User: The target is Immunity protein 22.

Target sequence: MEQEGFVSVWAGVFETDQALKEYFDDIAGRDISPFSLDFFDGCDIYPFDIDFSERSVHEFTTDPEVLVCHYSEGTAIGPELKKLFPQGLEQPCNTAILVYNYRYDPEESGFNPNAPVTFLGAVPCDLD

Starting minibinder: SLSPEMFEFIKRVLKVLKNFDLRGMSLEQRFNVVEANAGGSPFTDDQAEVAAEIIKIDAARAQ

Here is the predicted structure of the unmutated complex.
Amino acid sequence: MEQEGFVSVWAGVFETDQALKEYFDDIAGRDISPFSLDFFDGCDIYPFDIDFSERSVHEFTTDPEVLVCHYSEGTAIGPELKKLFPQGLEQPCNTAILVYNYRYDPEESGFNPNAPVTFLGAVPCDLD
Amino acid sequence: SLSPEMFEFIKRVLKVLKNFDLRGMSLEQRFNVVEANAGGSPFTDDQAEVAAEIIKIDAARAQ
């Protein structure tokens, strides 16, 4: 659900910047993307302002702090993700998707398990 | 922006794609299965356009 003071984070692997861009391409002019479809799979409400998200392709890592270090709030987010994954990510990832001011709950919403990204968690991130 | 009606429609389409075995079907055959099972009415033109794109994305992931 939309909630100030939280960021929801996914991680995955994209071969190119273009592949990641296509994951967010508009479907039929309806302001939805392939990411939105994966998000909707268990979601009761269409859920987030795309202008409050960040995503990019970087180096492969299993370290959640390295995963988000290039992002606007990476210094705040990284340590919180490390608490959830103290042994690191199960697989190396080169991409994170951050949705600010949103607390995604996969038990209630159910992110698509066949998606190219995996939900890591919603963590505290106070933007102001 | 996405209307509540279209959002619910998309959820119905995704549920059919999840619950039906579409292996080996063409895009046209997949669309016919989805239209038969995603509600009690023929699709509007808007619904058909959106469903066709979703089906194309879903089929591409199966490869």
């Amino acid at each position: 659900m939309e909630q100030e003071g939280f960021v929801s984070v996914w991680a995955g692997v994209f071969e190119t910047d273009q592949a990641l861009k296509e994951y967010f391409d508009d479907i039929a002019g309806r302001d939805i993307s392939p990411f939105s479809l994966d998000f909707f799979d268990g979601c009761d409400i269409y859920p987030f302002d795309i202008d409050f998200s960040e995503r990019s392709v970087h180096e492969f890592t299993t370290d959640p702090e390295v995963l988000v270090c290039h992002y606007s709030e990476g210094t705040a987010i990284g340590p919180e993700l490390k608490k959830l994954f103290p042994q690191g990510l199960e697989q190396p990832c080169n991409t994170a998707i951050l949705v600010y001011n949103y607390r995604y709950d996969p038990e209630e919403s159910g992110f698509n398990p066949n998606a190219p990204v995996t939900f890591l968690g919603a963590v505290p991130c106070d933007l102001d | 922006s996405l209307s509540p009606e279209m959002f619910e429609f998309i959820k119905r389409v995704l549920k059919v794609l999840k619950n039906f075995d579409l292996r080996g079907m063409s895009l046209e055959q997949r669309f016919n299965v989805v239209e038969a099972n995603a509600g009690g009415s023929p699709f509007t033109d808007d619904q058909a356009e959106v469903a066709a794109e979703i089906i194309k994305i879903d089929a591409a992931r199966a490869q």

All structures and binding effects discussed here are inferred by computation, not measured.

What do V50M and E53K do to the binder?

Expert: The predicted effect is strongly negative. In the binder's third helix, V50 rests against target R30 and E53 against target I27. The new design cannot be placed reliably. Extra bulk or positive charge near R30 may be responsible, but the substitutions cannot be judged separately.

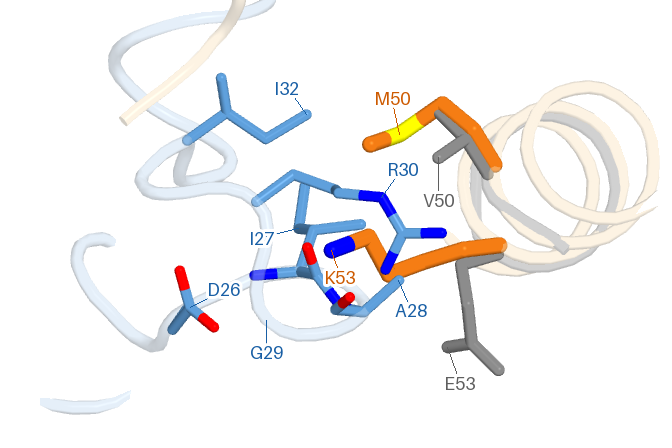
V50M and E53K overlaid on the earlier pose near target I27 and R30, with old side chains gray, new ones orange and target residues blue. Throughout, dashed lines are the polar contacts of just the one model drawn; the text goes by what most predictions agree on, which may be fewer bonds.

User: What about V50I with R61Q?

Expert: This pair also has a large negative predicted effect, leaving no dependable binding pose. Isoleucine enlarges the side chain facing target R30, while glutamine removes the charge behind binder R61's salt bridge to target D38. Either could matter.

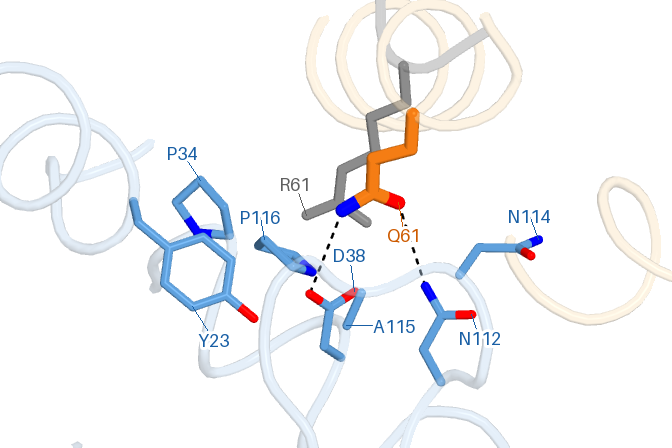
R61Q near target P34 and D38.

User: How do F7Q and E53D fare?

Expert: Their predicted effect is negative. F7, in the binder's first helix, lies against target F40, I45 and Y46, whereas glutamine reaches only F40. Binder D53 still meets target I27, so reduced hydrophobic packing at position 7 is the likelier cause, though it is not isolated.

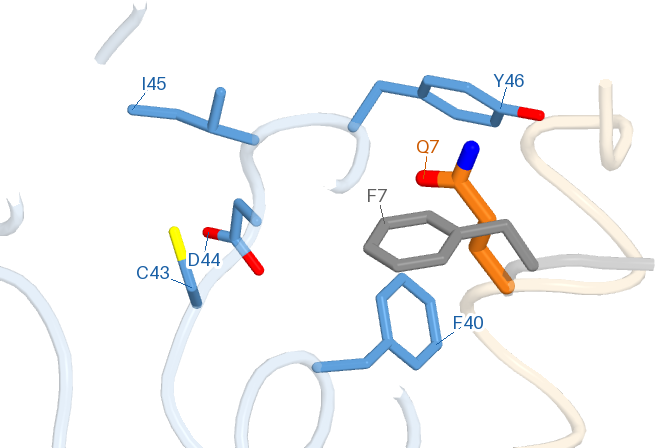
F7Q beside target F40, I45 and Y46.

User: And L2P with F7W?

Expert: The predicted effect is positive, and this design becomes the running best. In the binder's opening loop, L2 touches target I32, F40 and Y46; proline keeps I32, adds P47 and forms a backbone hydrogen bond to Y46. The larger ring of binder W7 spans target I32, F40, Y46 and P47, and binder S1 gains contacts with target Y46, P47 and D49. A stiffer loop and broader aromatic surface may both help.

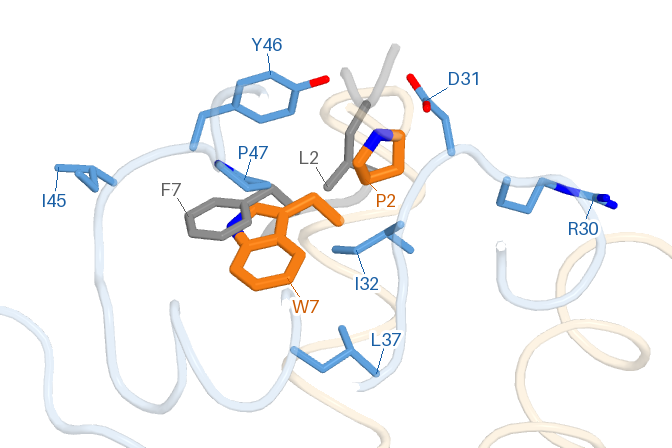
L2P and F7W among target I32, Y46 and P47.

User: Building on that design, what does S1A do?

Expert: The predicted effect is neutral, so S1 stays. Alanine gives up the serine hydroxyl's hydrogen bonds to target P47 and D49, but keeps the backbone bonds to D31 and D49 and sits against Y46 and P47. The hydroxyl appears dispensable.

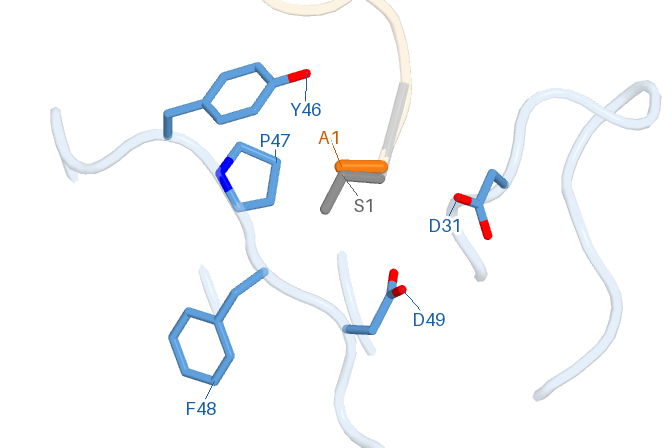
S1A near target D31, Y46 and D49.

User: What happens with S1D and E49K?

Expert: The prediction is strongly negative, with no trustworthy pose. Aspartate puts a negative charge where serine bonds to target D31 and D49, and lysine reverses the charge that pairs binder E49 with target R30. Repulsion is plausible at both sites.

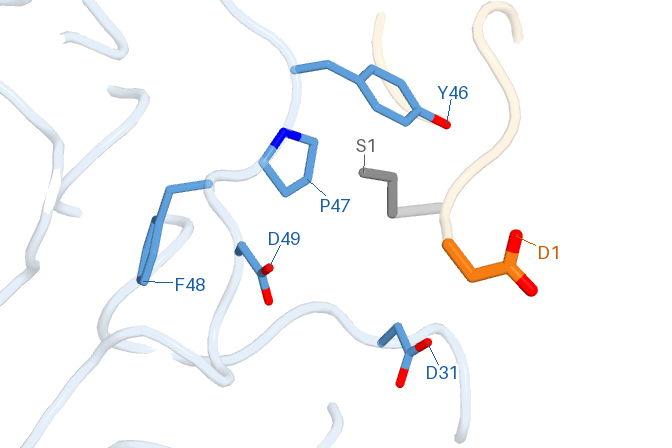
S1D near target D31 and D49.

User: What about I10E alone?

Expert: It has a large negative predicted effect. Binder I10, in the first helix, only grazes target I32 and L37, yet with glutamate the complex becomes uncertain. A charge may be costly in these nonpolar surroundings, or may disturb the binder's own fold.

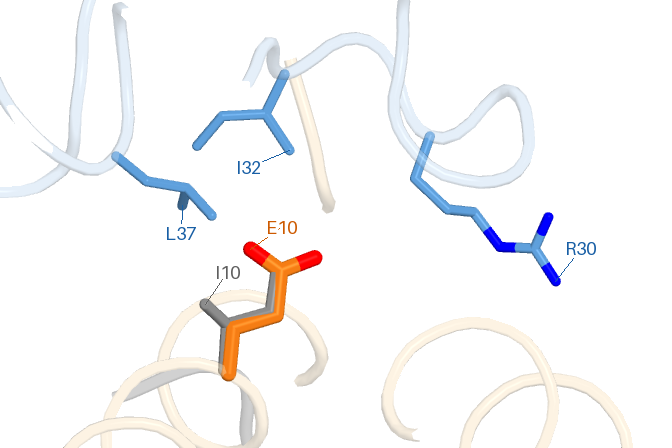
I10E overlaid on the earlier pose near target I32 and L37.

User: And I54N?

Expert: Again the predicted effect is strongly negative. I54 extends from the binder's third helix onto target I27 and L37, and no reliable pose emerges with asparagine. A small polar amide is probably a poor partner for those hydrocarbon side chains.

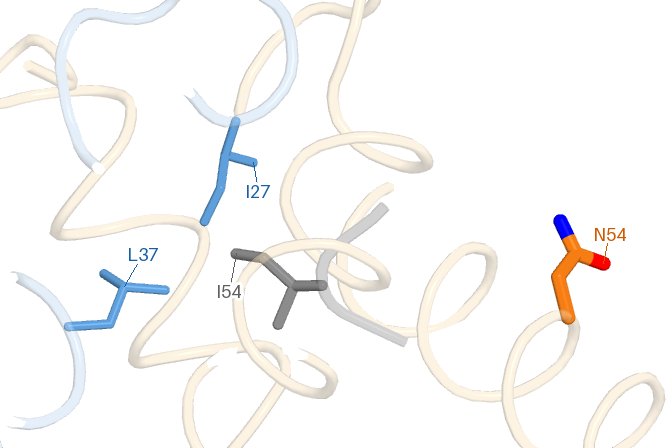
I54N overlaid on the earlier pose beside target I27 and L37.

User: How does S1R with P4W compare?

Expert: The predicted effect is negative. Arginine retains serine's contacts with target D31 and Y46 but loses the hydrogen bonds to P47 and D49. Binder position 4 touches target Y46 as either proline or tryptophan. The long arginine may fit poorly at the terminus, although P4W could contribute.

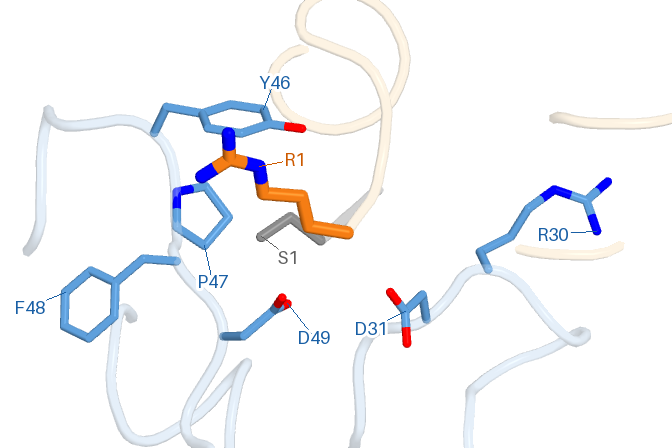
S1R near target D31, Y46 and D49.

User: What does D46E do?

Expert: Its predicted effect is strongly negative. This third-helix position keeps its salt bridge to target R30, but elsewhere binder S1, E53 and I54 lose contacts with target P47, A28 and I27, respectively. Binder K11 does gain a bridge to target D44. The extra methylene may shift the binder, suggesting that length matters as well as charge.

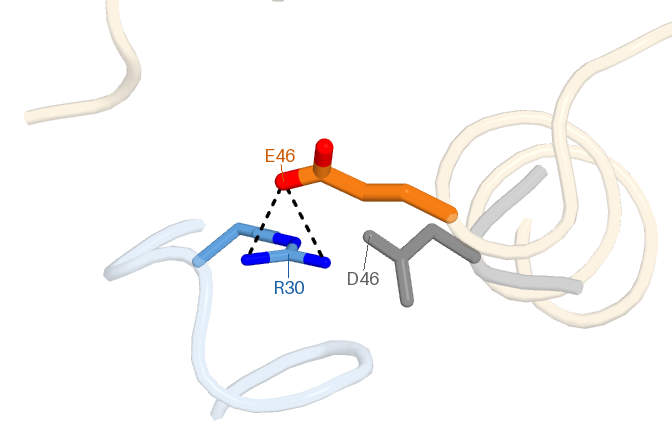
D46E beside target R30.

User: What about K18L?

Expert: A large negative effect is predicted. K18, in the binder's first helix, forms a salt bridge with target D41, while leucine finds no lasting partner. Some distant contacts also disappear, so the charge pair may help hold the binder in position.

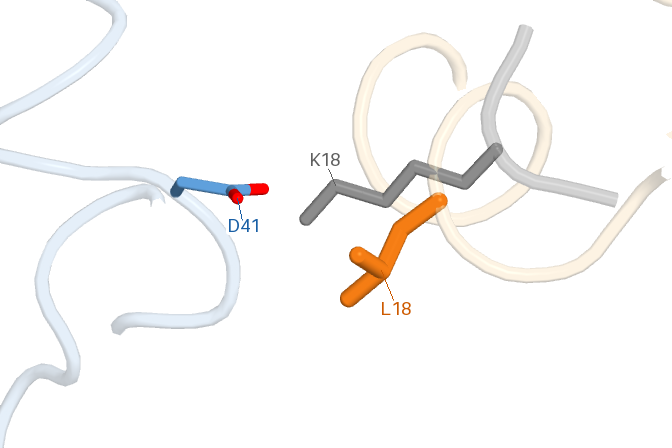
K18L beside target D41.

User: And P2D?

Expert: The predicted effect is strongly negative. Aspartate keeps proline's contacts with target I32 and Y46 and adds a salt bridge to R30, but leaves P47. Neighboring binder S1 loses interactions with target Y46, P47 and D49. The new charge pair apparently cannot make up for a rearranged loop.

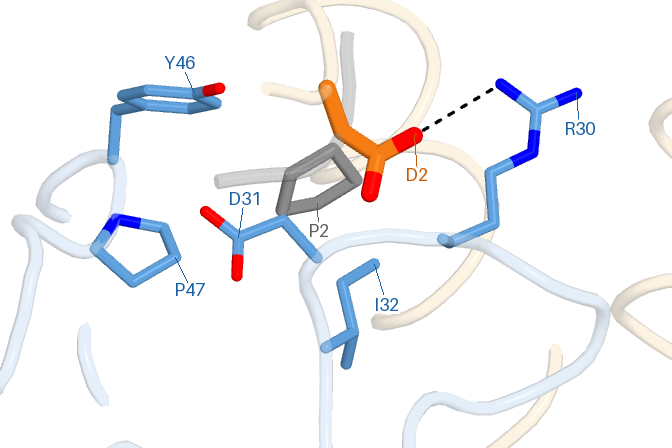
P2D near target R30, I32 and P47.

User: What comes of E8K?

Expert: The predicted effect is positive, and K8 joins the running best. Neither side chain at this first-helix position steadily touches the target. Nearby, binder W7 gains packing with target L37 and a hydrogen bond to the C43 backbone, while contacts around target Y46 and P47 reshuffle. Positive charge may suit this acidic target, but no direct contact explains the gain.

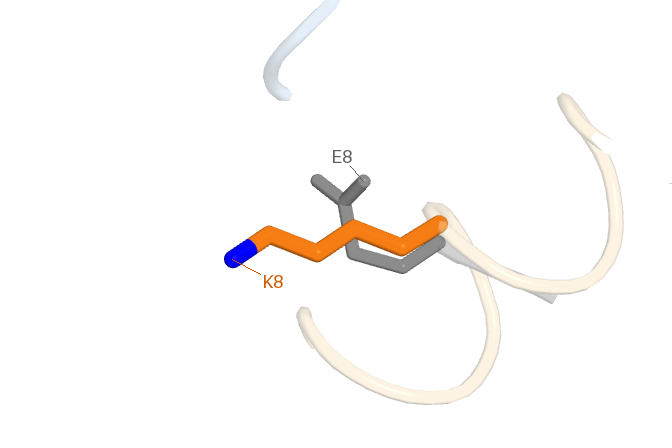
E8K, with no target residue close enough to be drawn.

User: With K8 in place, what does P2Y do?

Expert: It is strongly negative in the predictions. Proline nestles against target I32 and Y46, whereas the tyrosine design has no convincing pose. The loop may need proline's compact shape or its restricted backbone.

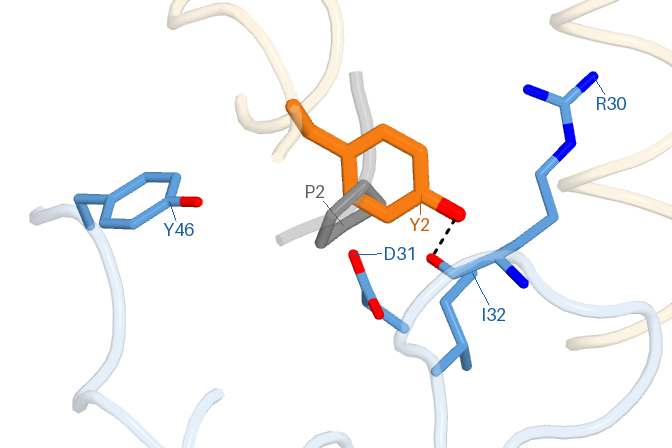
P2Y near target I32 and Y46.

User: How about L14Q with K18Y?

Expert: Together they have a large negative predicted effect. Binder L14 only brushes target D41, and glutamine adds a hydrogen bond to the backbone of target L37. Tyrosine, however, forfeits the salt bridge to D41. That echoes K18L, though L14Q may share the blame.

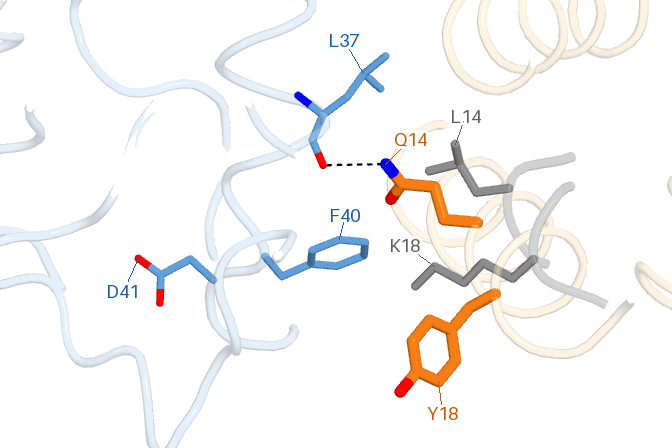
L14Q and K18Y near target L37, F40 and D41.

User: And W7L?

Expert: The predicted effect is strongly negative. Tryptophan covers target L37, F40, I45 and Y46 and hydrogen bonds to the C43 backbone. Leucine touches F40, Y46 and F48 but cannot make that bond, and binder K11 loses its bond to target D41. Hydrophobicity alone seems insufficient here.

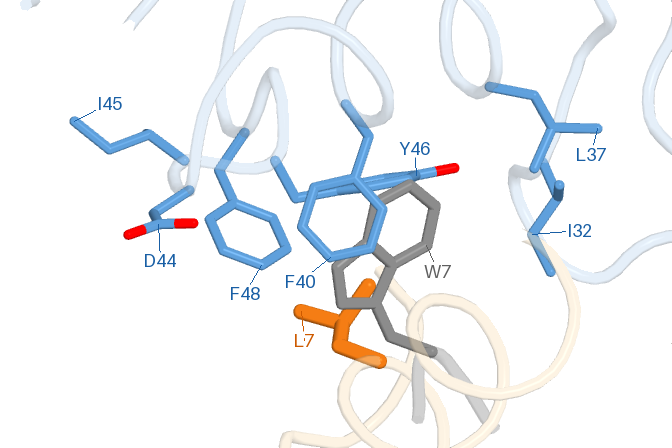
W7L among target L37, F40, I45 and Y46.

User: What do F20I and E53P do?

Expert: Their predicted effect is positive, making this the running best. Binder loop position 20 has no stable target contact before or after. Proline rests on target I27 as glutamate does, while binder I57 loses its I27 contact. These contacts do not explain the gain, and neither substitution can be credited alone.

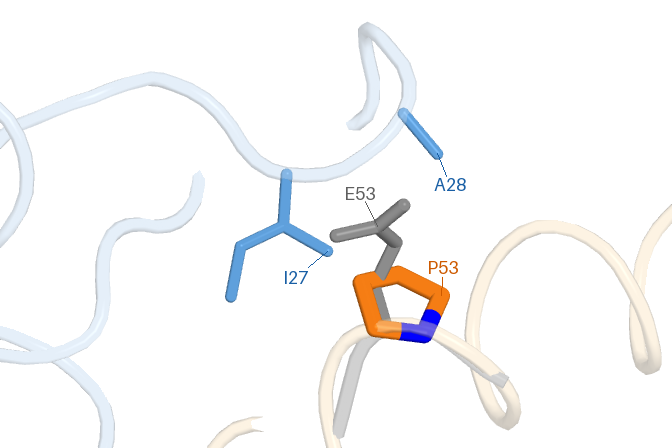
E53P beside target I27 and A28.

User: From there, what about S1N with E49A?

Expert: A strongly negative effect is predicted. Asparagine stays against target D31 and Y46, adds F48 and bonds differently to D49. Alanine removes binder E49's salt bridge to target R30 and only skims target A28. The missing bridge is a plausible cause, but S1N cannot be excluded.

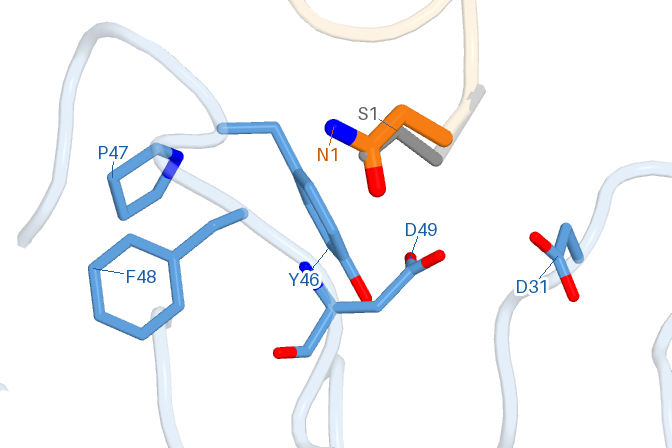
S1N near target D31, F48 and D49.

User: Which design is best overall?

Expert: The one carrying L2P, F7W, E8K, F20I and E53P. Relative to the start, their combined predicted effect is strongly positive, and the interface is modelled with confidence.

Final sequence: SPSPEMWKFIKRVLKVLKNIDLRGMSLEQRFNVVEANAGGSPFTDDQAEVAAPIIKIDAARAQ

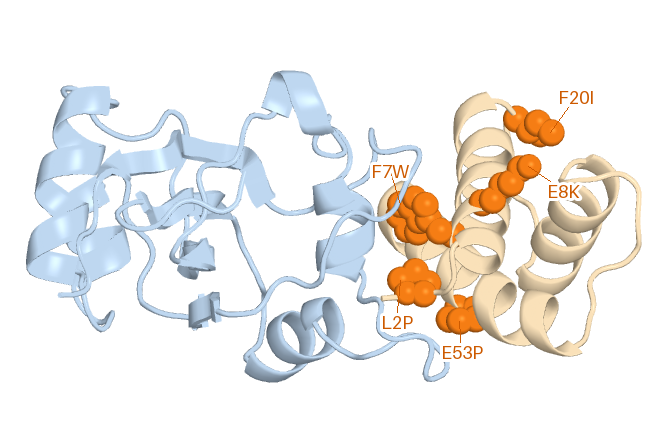
The final complex, with the target pale blue, the binder pale orange and side chains that differ from the start as orange spheres.

User: What does this target want from a binder?

Expert: The predictions favor hydrophobic packing flanked by matched charges. Tryptophan at binder position 7 covers target L37, F40, I45 and Y46, and nonpolar binder I54 also meets L37. A small residue at position 1 and proline at 2 suit the target surface around D31, I32, Y46 and D49.

The favored salt bridges join binder K18 to target D41 and the short binder D46 to target R30. Binder E49 and R61 pair with target R30 and D38, though their importance rests on paired substitutions. Lysine is preferred to glutamate at binder position 8, and I20 with P53 is favored as a pair.

The predictions argue against acidic or polar replacements for binder I10 and I54, a smaller side chain at 7, aspartate or tyrosine at 2, a longer acid at 46, and loss of the positive charge at 18.